# A nanobody against the cysteine-rich CPCC protein of Bacillales

Target, cysteine-rich CPCC: MICCGTNELRVEADIGADPIWCNSCLMNLNLEDIAISKSLKQEMMDWVQQYGGWIDWKNEGQWVPNGLELERLHNEHGERLTEKVKQELGPKYKVVFSKSAYGWTP

Starting nanobody: QVQLQESGGGLVQAGGSLRLSCAASGQTLSTYNVGWFRQAPGKEREFVALILSSDGYAYYADSVQGRFTISRDNAETTVYLQMNSLKPEDTAVYYCAAPPPSIPITPNSENYWGQGTQVTVSS

The predicted pose of the binder on its target:
Amino acid sequence: MICCGTNELRVEADIGADPIWCNSCLMNLNLEDIAISKSLKQEMMDWVQQYGGWIDWKNEGQWVPNGLELERLHNEHGERLTEKVKQELGPKYKVVFSKSAYGWTP
Amino acid sequence: QVQLQESGGGLVQAGGSLRLSCAASGQTLSTYNVGWFRQAPGKEREFVALILSSDGYAYYADSVQGRFTISRDNAETTVYLQMNSLKPEDTAVYYCAAPPPSIPITPNSENYWGQGTQVTVSS
Repeated sequence: MICCGTNELRVEADIGADPIWCNSCLMNLNLEDIAISKSLKQEMMDWVQQYGGWIDWKNEGQWVPNGLELERLHNEHGERLTEKVKQELGPKYKVVFSKSAYGWTP
Repeated sequence: QVQLQESGGGLVQAGGSLRLSCAASGQTLSTYNVGWFRQAPGKEREFVALILSSDGYAYYADSVQGRFTISRDNAETTVYLQMNSLKPEDTAVYYCAAPPPSIPITPNSENYWGQGTQVTVSS
């Protein structure tokens, strides 16, 4: 059972957090409580550990070389993970992806 | 640390093809994300292609999309970069990298590179 009586989840990377959230109240969920395969859980944890690799933390706010492309690739991978989560949970769940936009302005 | 060896570079005419190989000494690459980067003289090392360990999905830089294909052999000991429709702009030293899956593949990671293989495309 997802919190808030909802079946809407959000896949989003953030430092130090499991990459799964309640899309209603924005609470960070425990990935171990989500009914998806162990291999998908591991892929999601590896994915979130890569978050922020396009930022040079030693030079606050500066990009690493190819940073925009690396961020794009991370977001593309996250979109694919979101689709895998949808497939494993089935149609009673709504799963959305929230992308990183460090270098993007609408 | 995985020790990588690139091979398959050479001189080729524009429009031609080459296949590069990236292999680890004494182990498979089946659990590694593997990326290819390239560096031309006087330029920064740039991303070319990446293949995921989880499902074998491949990503490409816009400049090579549709021309290059990254793949693994059946035994998953070698990662290939098939380069078709080569252009003089593809001339560079090509490097592969295989960090652990939780580590981003970036141009600045010195600990995960092979030694590089030269590709030269003549006009």

The site was largely helical. One target stretch presented E43, D46, Q49 and Q50, followed by a loop bearing G53, W54 and D56. Loop residues V64 to N66 led into a second helical stretch, E69 to K84.

The nanobody's CDR2 lay against target E43 and L73 to K84, its CDR3 reached from D46 to L70, and framework F47 hydrogen-bonded to target N66 through the backbone. Both chains are numbered sequentially, without antibody numbering.

All structures and binding effects here were computed, and none was measured. Each variant was compared with the template, the best design up to that point. Edited residues are always the binder's, and the partners they touch are the target's.

## CDR3 and its flanking loops

The first variant carried P99->A, P104->I and I105->L. P104 rested on target Q50 and G53, I105 grazed L70, and P99 had no steady partner. The predicted call was enhanced binding, and this became the template. I104 also reached target W54, binder S102 picked up D46, and Y59 gained a hydrogen bond to R80. Added hydrophobic contact at 104 plausibly helped, though the edits were not separated.

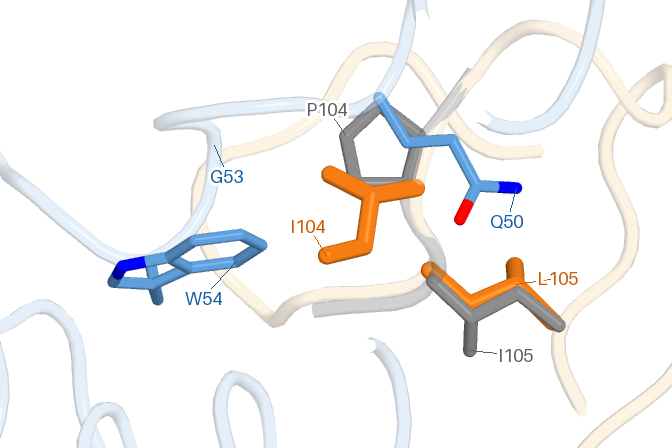
P104->I and I105->L near target Q50, G53 and W54, with old side chains gray, new ones orange and target residues blue. Throughout, dashed lines are the polar contacts of just the one model drawn; the description keeps to bonds found in a majority of the models.

Next came Y57->W, T106->I and N108->D, where Y57 had lain on target R80, T106 on V64 and L70, and N108 on V64. The modeled complex suggested essentially unchanged binding, so the template stayed. W57 and I106 kept the same partners, while D108 only brushed P65. The extra bulk apparently found nothing new to cover.

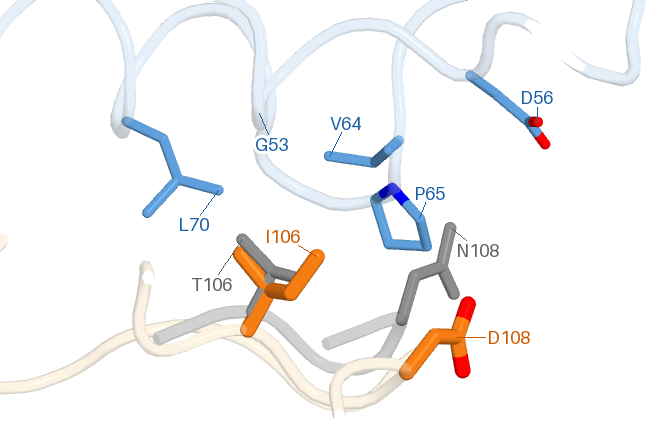
T106->I and N108->D near target D56, V64, P65 and L70.

Y57->F, I104->P and P107->V altered the contact with target R80, the contact with Q50, G53 and W54, and a glancing one with P65. When they were introduced, predicted binding was weakened. F57 held R80 and V107 settled on P65, but P104 kept only Q50. Uncovering G53 and W54 was the likeliest cost.

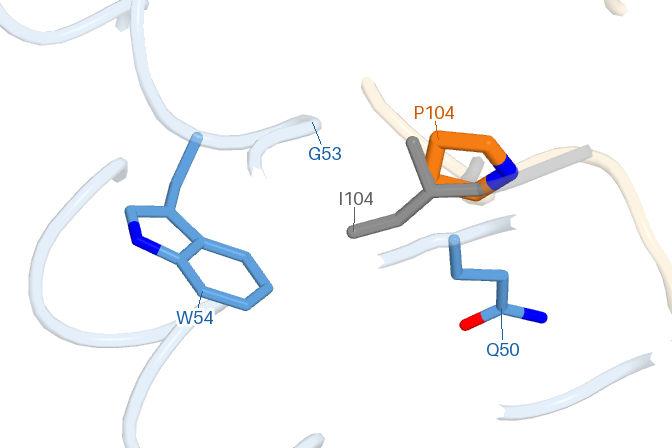
I104->P beside target Q50, G53 and W54.

N33->Y, in CDR1, replaced a residue that skimmed target Q50, and came with T106->V and N108->D at the V64 and L70 patch. The computed association was disfavored relative to the template. Y33 hydrogen-bonded to target D46 and lay on Q49 and Q50, but the pose shifted. Binder S53 and S54 bonded to D46, S54 left E43, L52 left H77, V106 moved to G53, and D108 had no steady partner. The large ring may have won its contacts by displacing others.

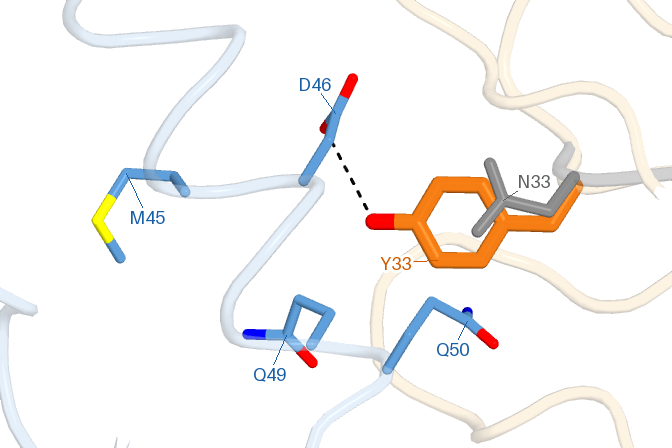
N33->Y near target D46, Q49 and Q50, with the old binder laid onto the new pose.

Y57->Q, I104->Q and N108->L changed the residues on target R80, the W54 patch and V64. Once they were in, the predicted interaction weakened sharply. No reliable pose emerged, so there were no contacts to interpret, though glutamine seemed a poor substitute for a hydrophobe beside W54.

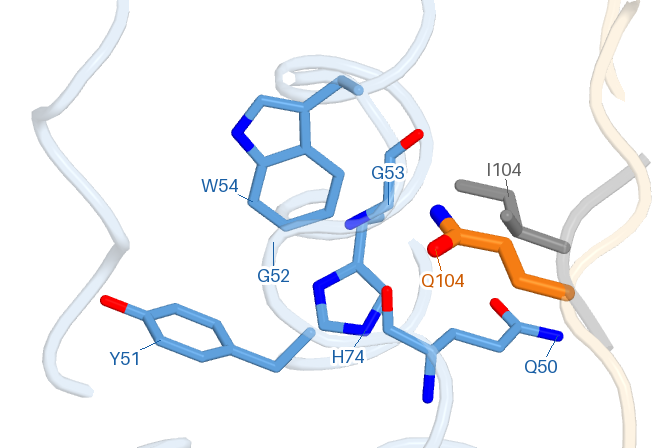
I104->Q near target Q50, G53 and W54, with the variant laid onto the template's pose.

## Around target E43, H77 and R80

S54->T, P101->Y and P107->V followed. Binder S54 hydrogen-bonded to target E43, P101 sat on D46 with a backbone hydrogen bond to Q50, and P107 grazed P65. This binder was predicted to underperform the template badly, and could not be placed with confidence. Branching at 54 or a ring at 101 may have crowded the helix.

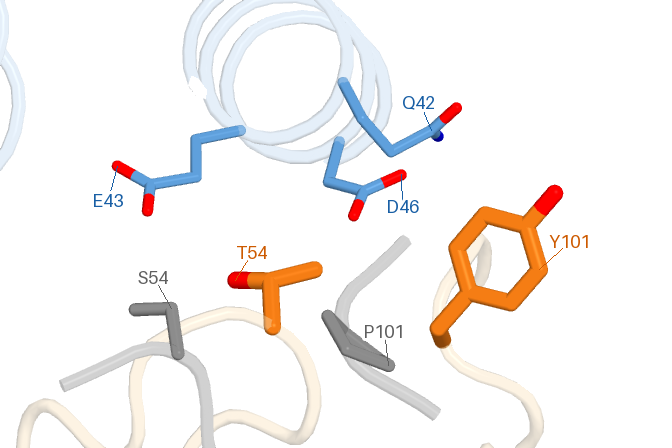
P101->Y and S54->T near target Q42, E43 and D46.

L52->M, S54->I and Y59->V all fell in CDR2. L52 touched target H77 and S54 bonded to E43, while Y59 covered L73, E76 and H77 and hydrogen-bonded to R80 and the H77 backbone. The prediction was greatly reduced binding, without a dependable pose. Isoleucine has no hydroxyl to offer E43, one possible cause among several.

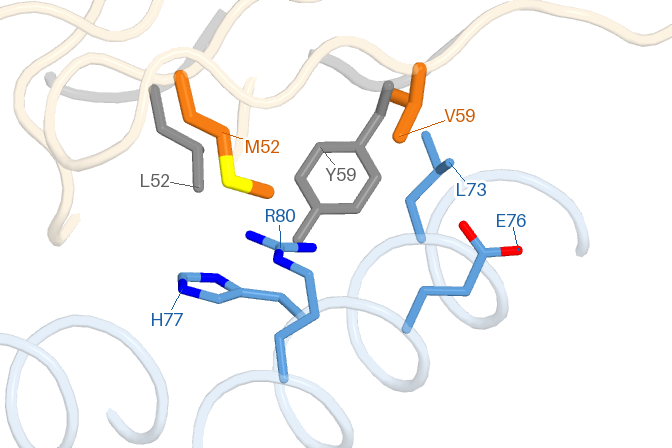
Y59->V and L52->M near target L73, E76, H77 and R80.

N33->T, P107->F and N108->W replaced light contacts with target Q50 and P65, and the contact with V64. The model suggested looser binding. T33 still skimmed Q50, F107 reached target W57 and W108 lay on P65, while binder Y59 lost its bond to R80. The new aromatic contacts evidently did not make up for what was disturbed.

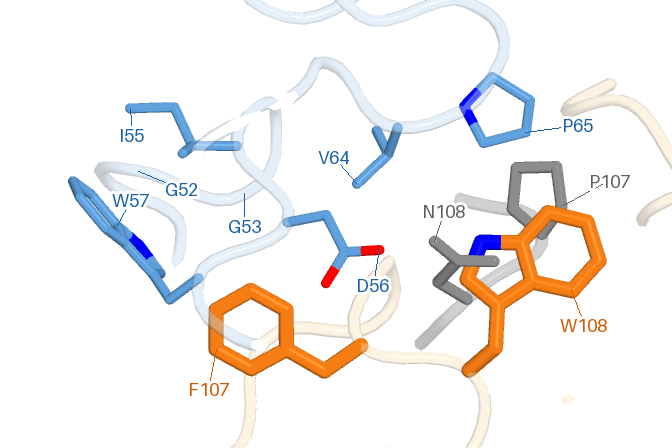
N108->W and P107->F near target D56, W57, V64 and P65.

L52->M, S54->R and N108->H changed the partners of target H77, E43 and V64. With these, predicted binding was much weakened and the pose was uncertain. Arginine might have complemented E43 in charge, but was perhaps too long for a place where serine fitted.

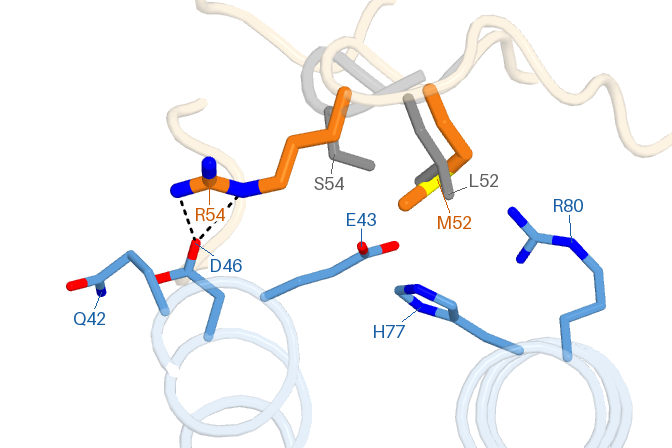
S54->R and L52->M near target E43, D46, H77 and R80.

D55->K came with Y59->V and T106->R. D55, though close to the like-charged target E43, formed salt bridges with R80 and K84. Y59 lay along L73 to R80, and T106 on V64 and L70. The modeled association was strongly disfavored, with no trustworthy pose. Lysine would have faced two positive charges, and arginine a hydrophobic patch.

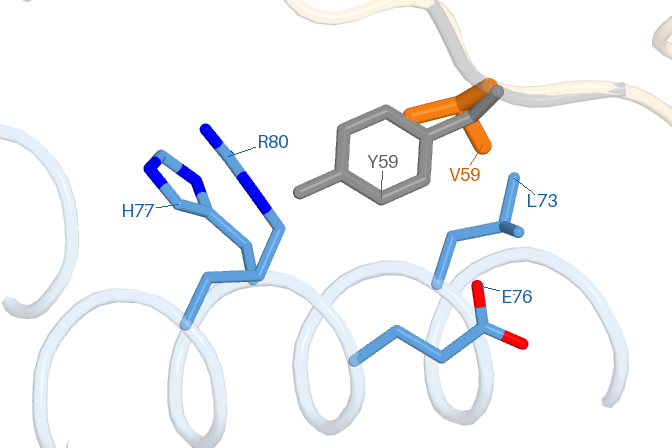
Y59->V near target L73, E76, H77 and R80, with the variant laid onto the template's pose.

L52->E, S54->L and D55->N altered the contact with target H77, the bond to E43 and both salt bridges. The computed interaction weakened greatly, and the binder found no definite placement. Losing a hydroxyl and a charge together probably stripped CDR2 of its polar anchors.

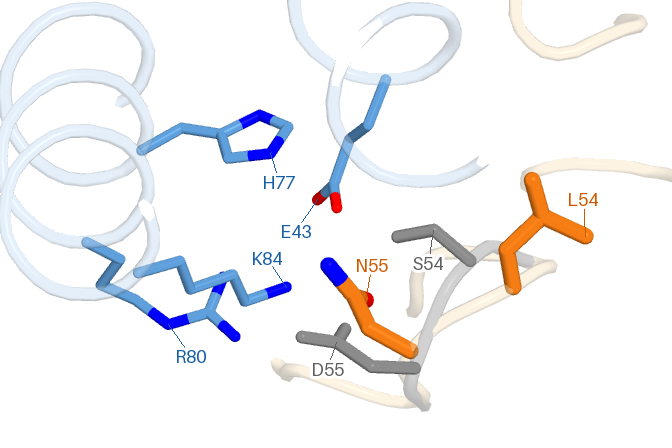
D55->N and S54->L near target E43, R80 and K84, with the variant laid onto the template's pose.

## Both helices and the loops between

Y59->R, S102->G and T106->D replaced residues on target L73 to R80, on D46 and Q49, and on V64 and L70. This binder was expected to fall far short of the template, and its pose was unresolved. Charges against L73 and L70, or a floppier CDR3, could each have contributed.

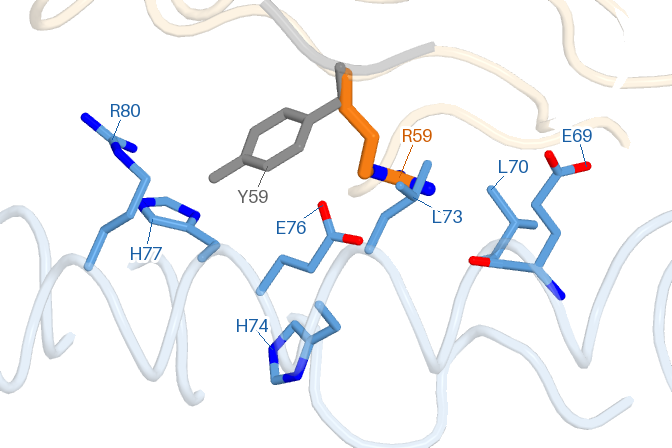
Y59->R near target L73, H77 and R80, with the variant laid onto the template's pose.

N33->V and I103->L changed residues that only brushed target Q50, and Y57->Q removed the ring from R80. The call was a large predicted loss, with no credible pose. Aromatic rings pack well against arginine, so Y57->Q was a suspect, although it was never tested alone.

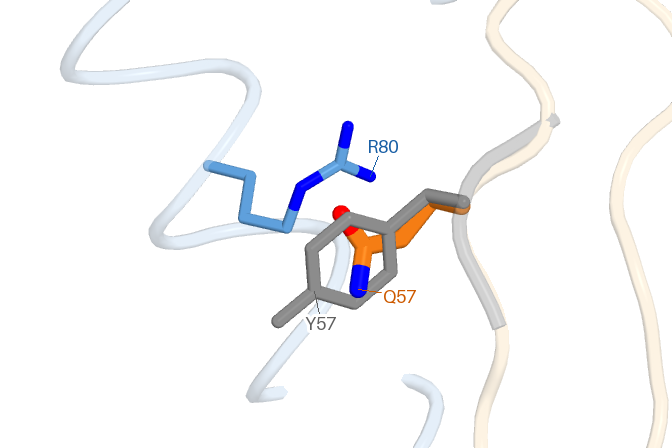
Y57->Q beside target R80, with the variant laid onto the template's pose.

L52->N, L105->M and P107->F affected the contact with target H77 and marginal ones with L70 and P65. Modeling suggested far looser binding and gave no firm pose. Asparagine would have offered the histidine ring less nonpolar surface, but the cause remained open.

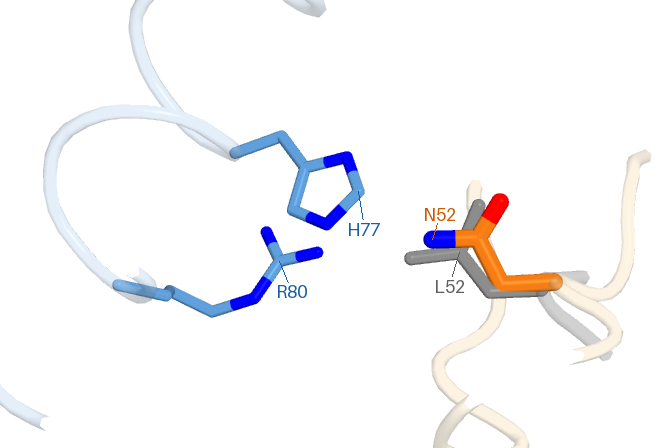
L52->N near target H77 and R80.

Y59->S, S102->T and I104->L changed the tyrosine spanning target L73 to R80, the serine on D46 and Q49, and the isoleucine on Q50, G53 and W54. Predicted binding improved, and this became the template. T102 and L104 kept their predecessors' partners, S59 touched only L73, and binder D55 lost its bridge to R80. The contacts did not explain the gain, though a snugger CDR3 was possible. Tyrosine's network at 59 was evidently dispensable here.

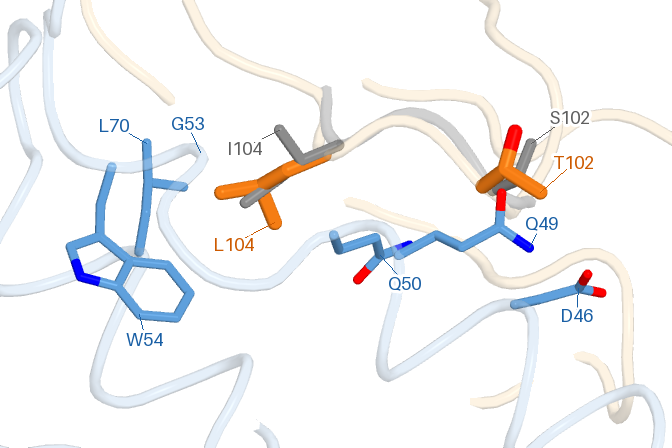
I104->L and S102->T near target D46, Q49, Q50, G53 and W54.

## Along target D46 and Q50

Y57->W, P101->N and L104->F replaced the residues on target R80, on D46 and Q50, and on the W54 patch. The predicted association was heavily disfavored, with no convincing pose. Tryptophan at 57 had been tolerated earlier, which pointed toward the CDR3 edits. Phenylalanine may have been too bulky.

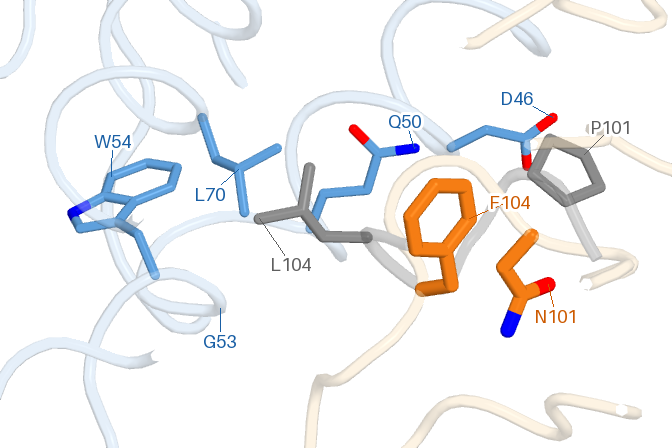
L104->F and P101->N near target D46, Q50 and W54, with the variant laid onto the template's pose.

Y57->E, S59->L and P101->N changed the partners of target R80, of L73, and of D46 and Q50. The modeled interaction weakened markedly. E57 touched R80 without forming a salt bridge, L59 stayed on L73, and N101 kept the backbone bond to Q50 but left D46. Losing that contact and the ring at 57 may both have mattered.

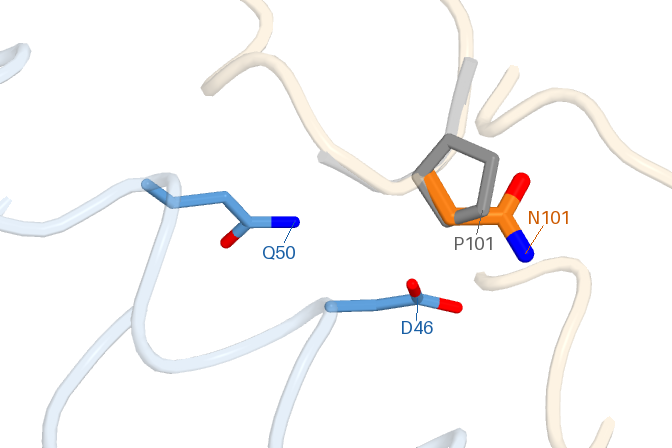
P101->N beside target D46 and Q50.

Y57->W, P101->K and N108->R altered the contacts with target R80, with D46 and Q50, and with V64. This binder was predicted roughly to match the template, which was retained. W57 spread onto target E76 and H77, K101 kept proline's contacts, R108 formed a salt bridge with D56 and touched P65, and binder D55 regained R80. Why these additions brought no clear gain was not apparent.

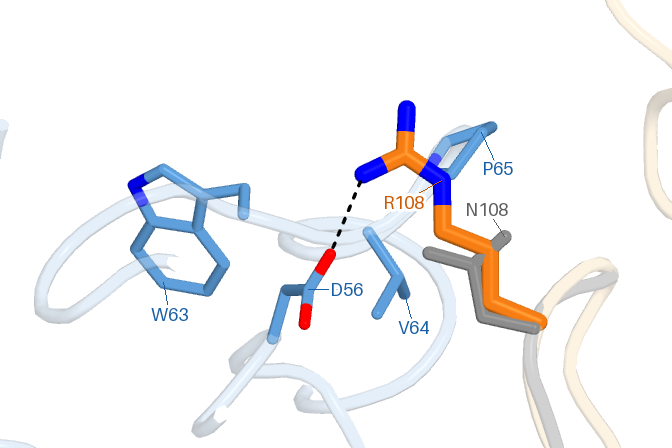
N108->R near target D56, V64 and P65.

P101->R, L104->Q and T106->L replaced residues on target D46 and Q50, on the W54 patch, and on V64 and L70. The predicted result was much reduced binding. R101 preserved its contacts, but Q104 abandoned G53 and W54 to hydrogen-bond with the L70 backbone, and L106 lost V64. Binder F47 exchanged packing on N66 and L70 for E69, and S59 left L73, although D55 recovered R80. Leaving W54 uncovered again looked costly.

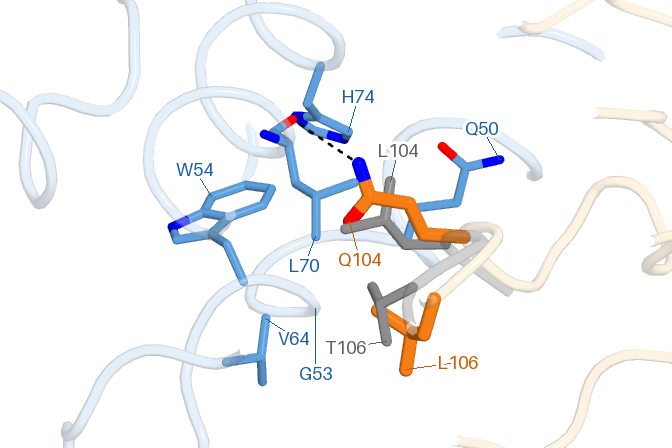
L104->Q and T106->L near target Q50, G53, W54, V64 and L70.

## What the target wants

The best design carried Y59->S, P99->A, S102->T, P104->L and I105->L. It had a confidently modeled interface and was predicted to bind far better than the start.

Final nanobody: QVQLQESGGGLVQAGGSLRLSCAASGQTLSTYNVGWFRQAPGKEREFVALILSSDGYASYADSVQGRFTISRDNAETTVYLQMNSLKPEDTAVYYCAAAPPTILLTPNSENYWGQGTQVTVSS

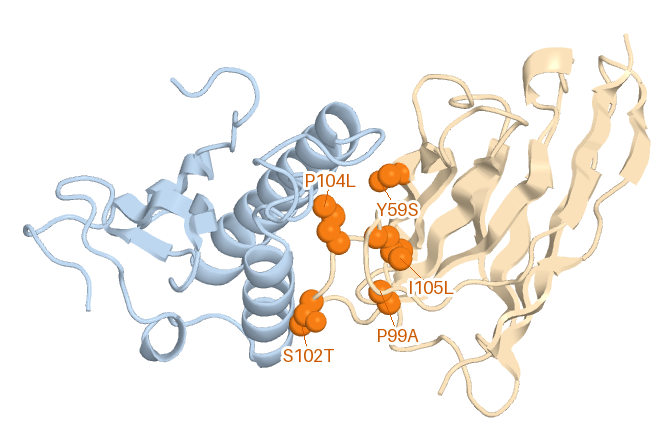
The whole final complex, with the target pale blue, the binder pale orange and side chains changed from the start as orange spheres.

Since edits always came in groups, preferences at single positions remain inferences. In CDR3, the predictions favored leucine or isoleucine at 104, covering target Q50, G53 and W54. Around it they favored threonine or serine at 102 on D46 and Q49, a residue at 101 that kept both D46 and Q50, as proline and lysine did, and threonine or isoleucine at 106 on V64 and L70.

In CDR2, they favored L52 on target H77, the small S54 bonded to E43, an acidic D55 facing K84 and an aromatic residue at 57 on R80. Serine sufficed at 59. The framework contributed too, with F47 on target N66, L70 and L73, and D62 in a salt bridge with R72.

The predictions argued against replacing binder L52, S54 or D55, against proline, glutamine or phenylalanine at 104, and against charge at 106. Large rings at 33, 107 and 108 made new contacts without improving the modeled binding.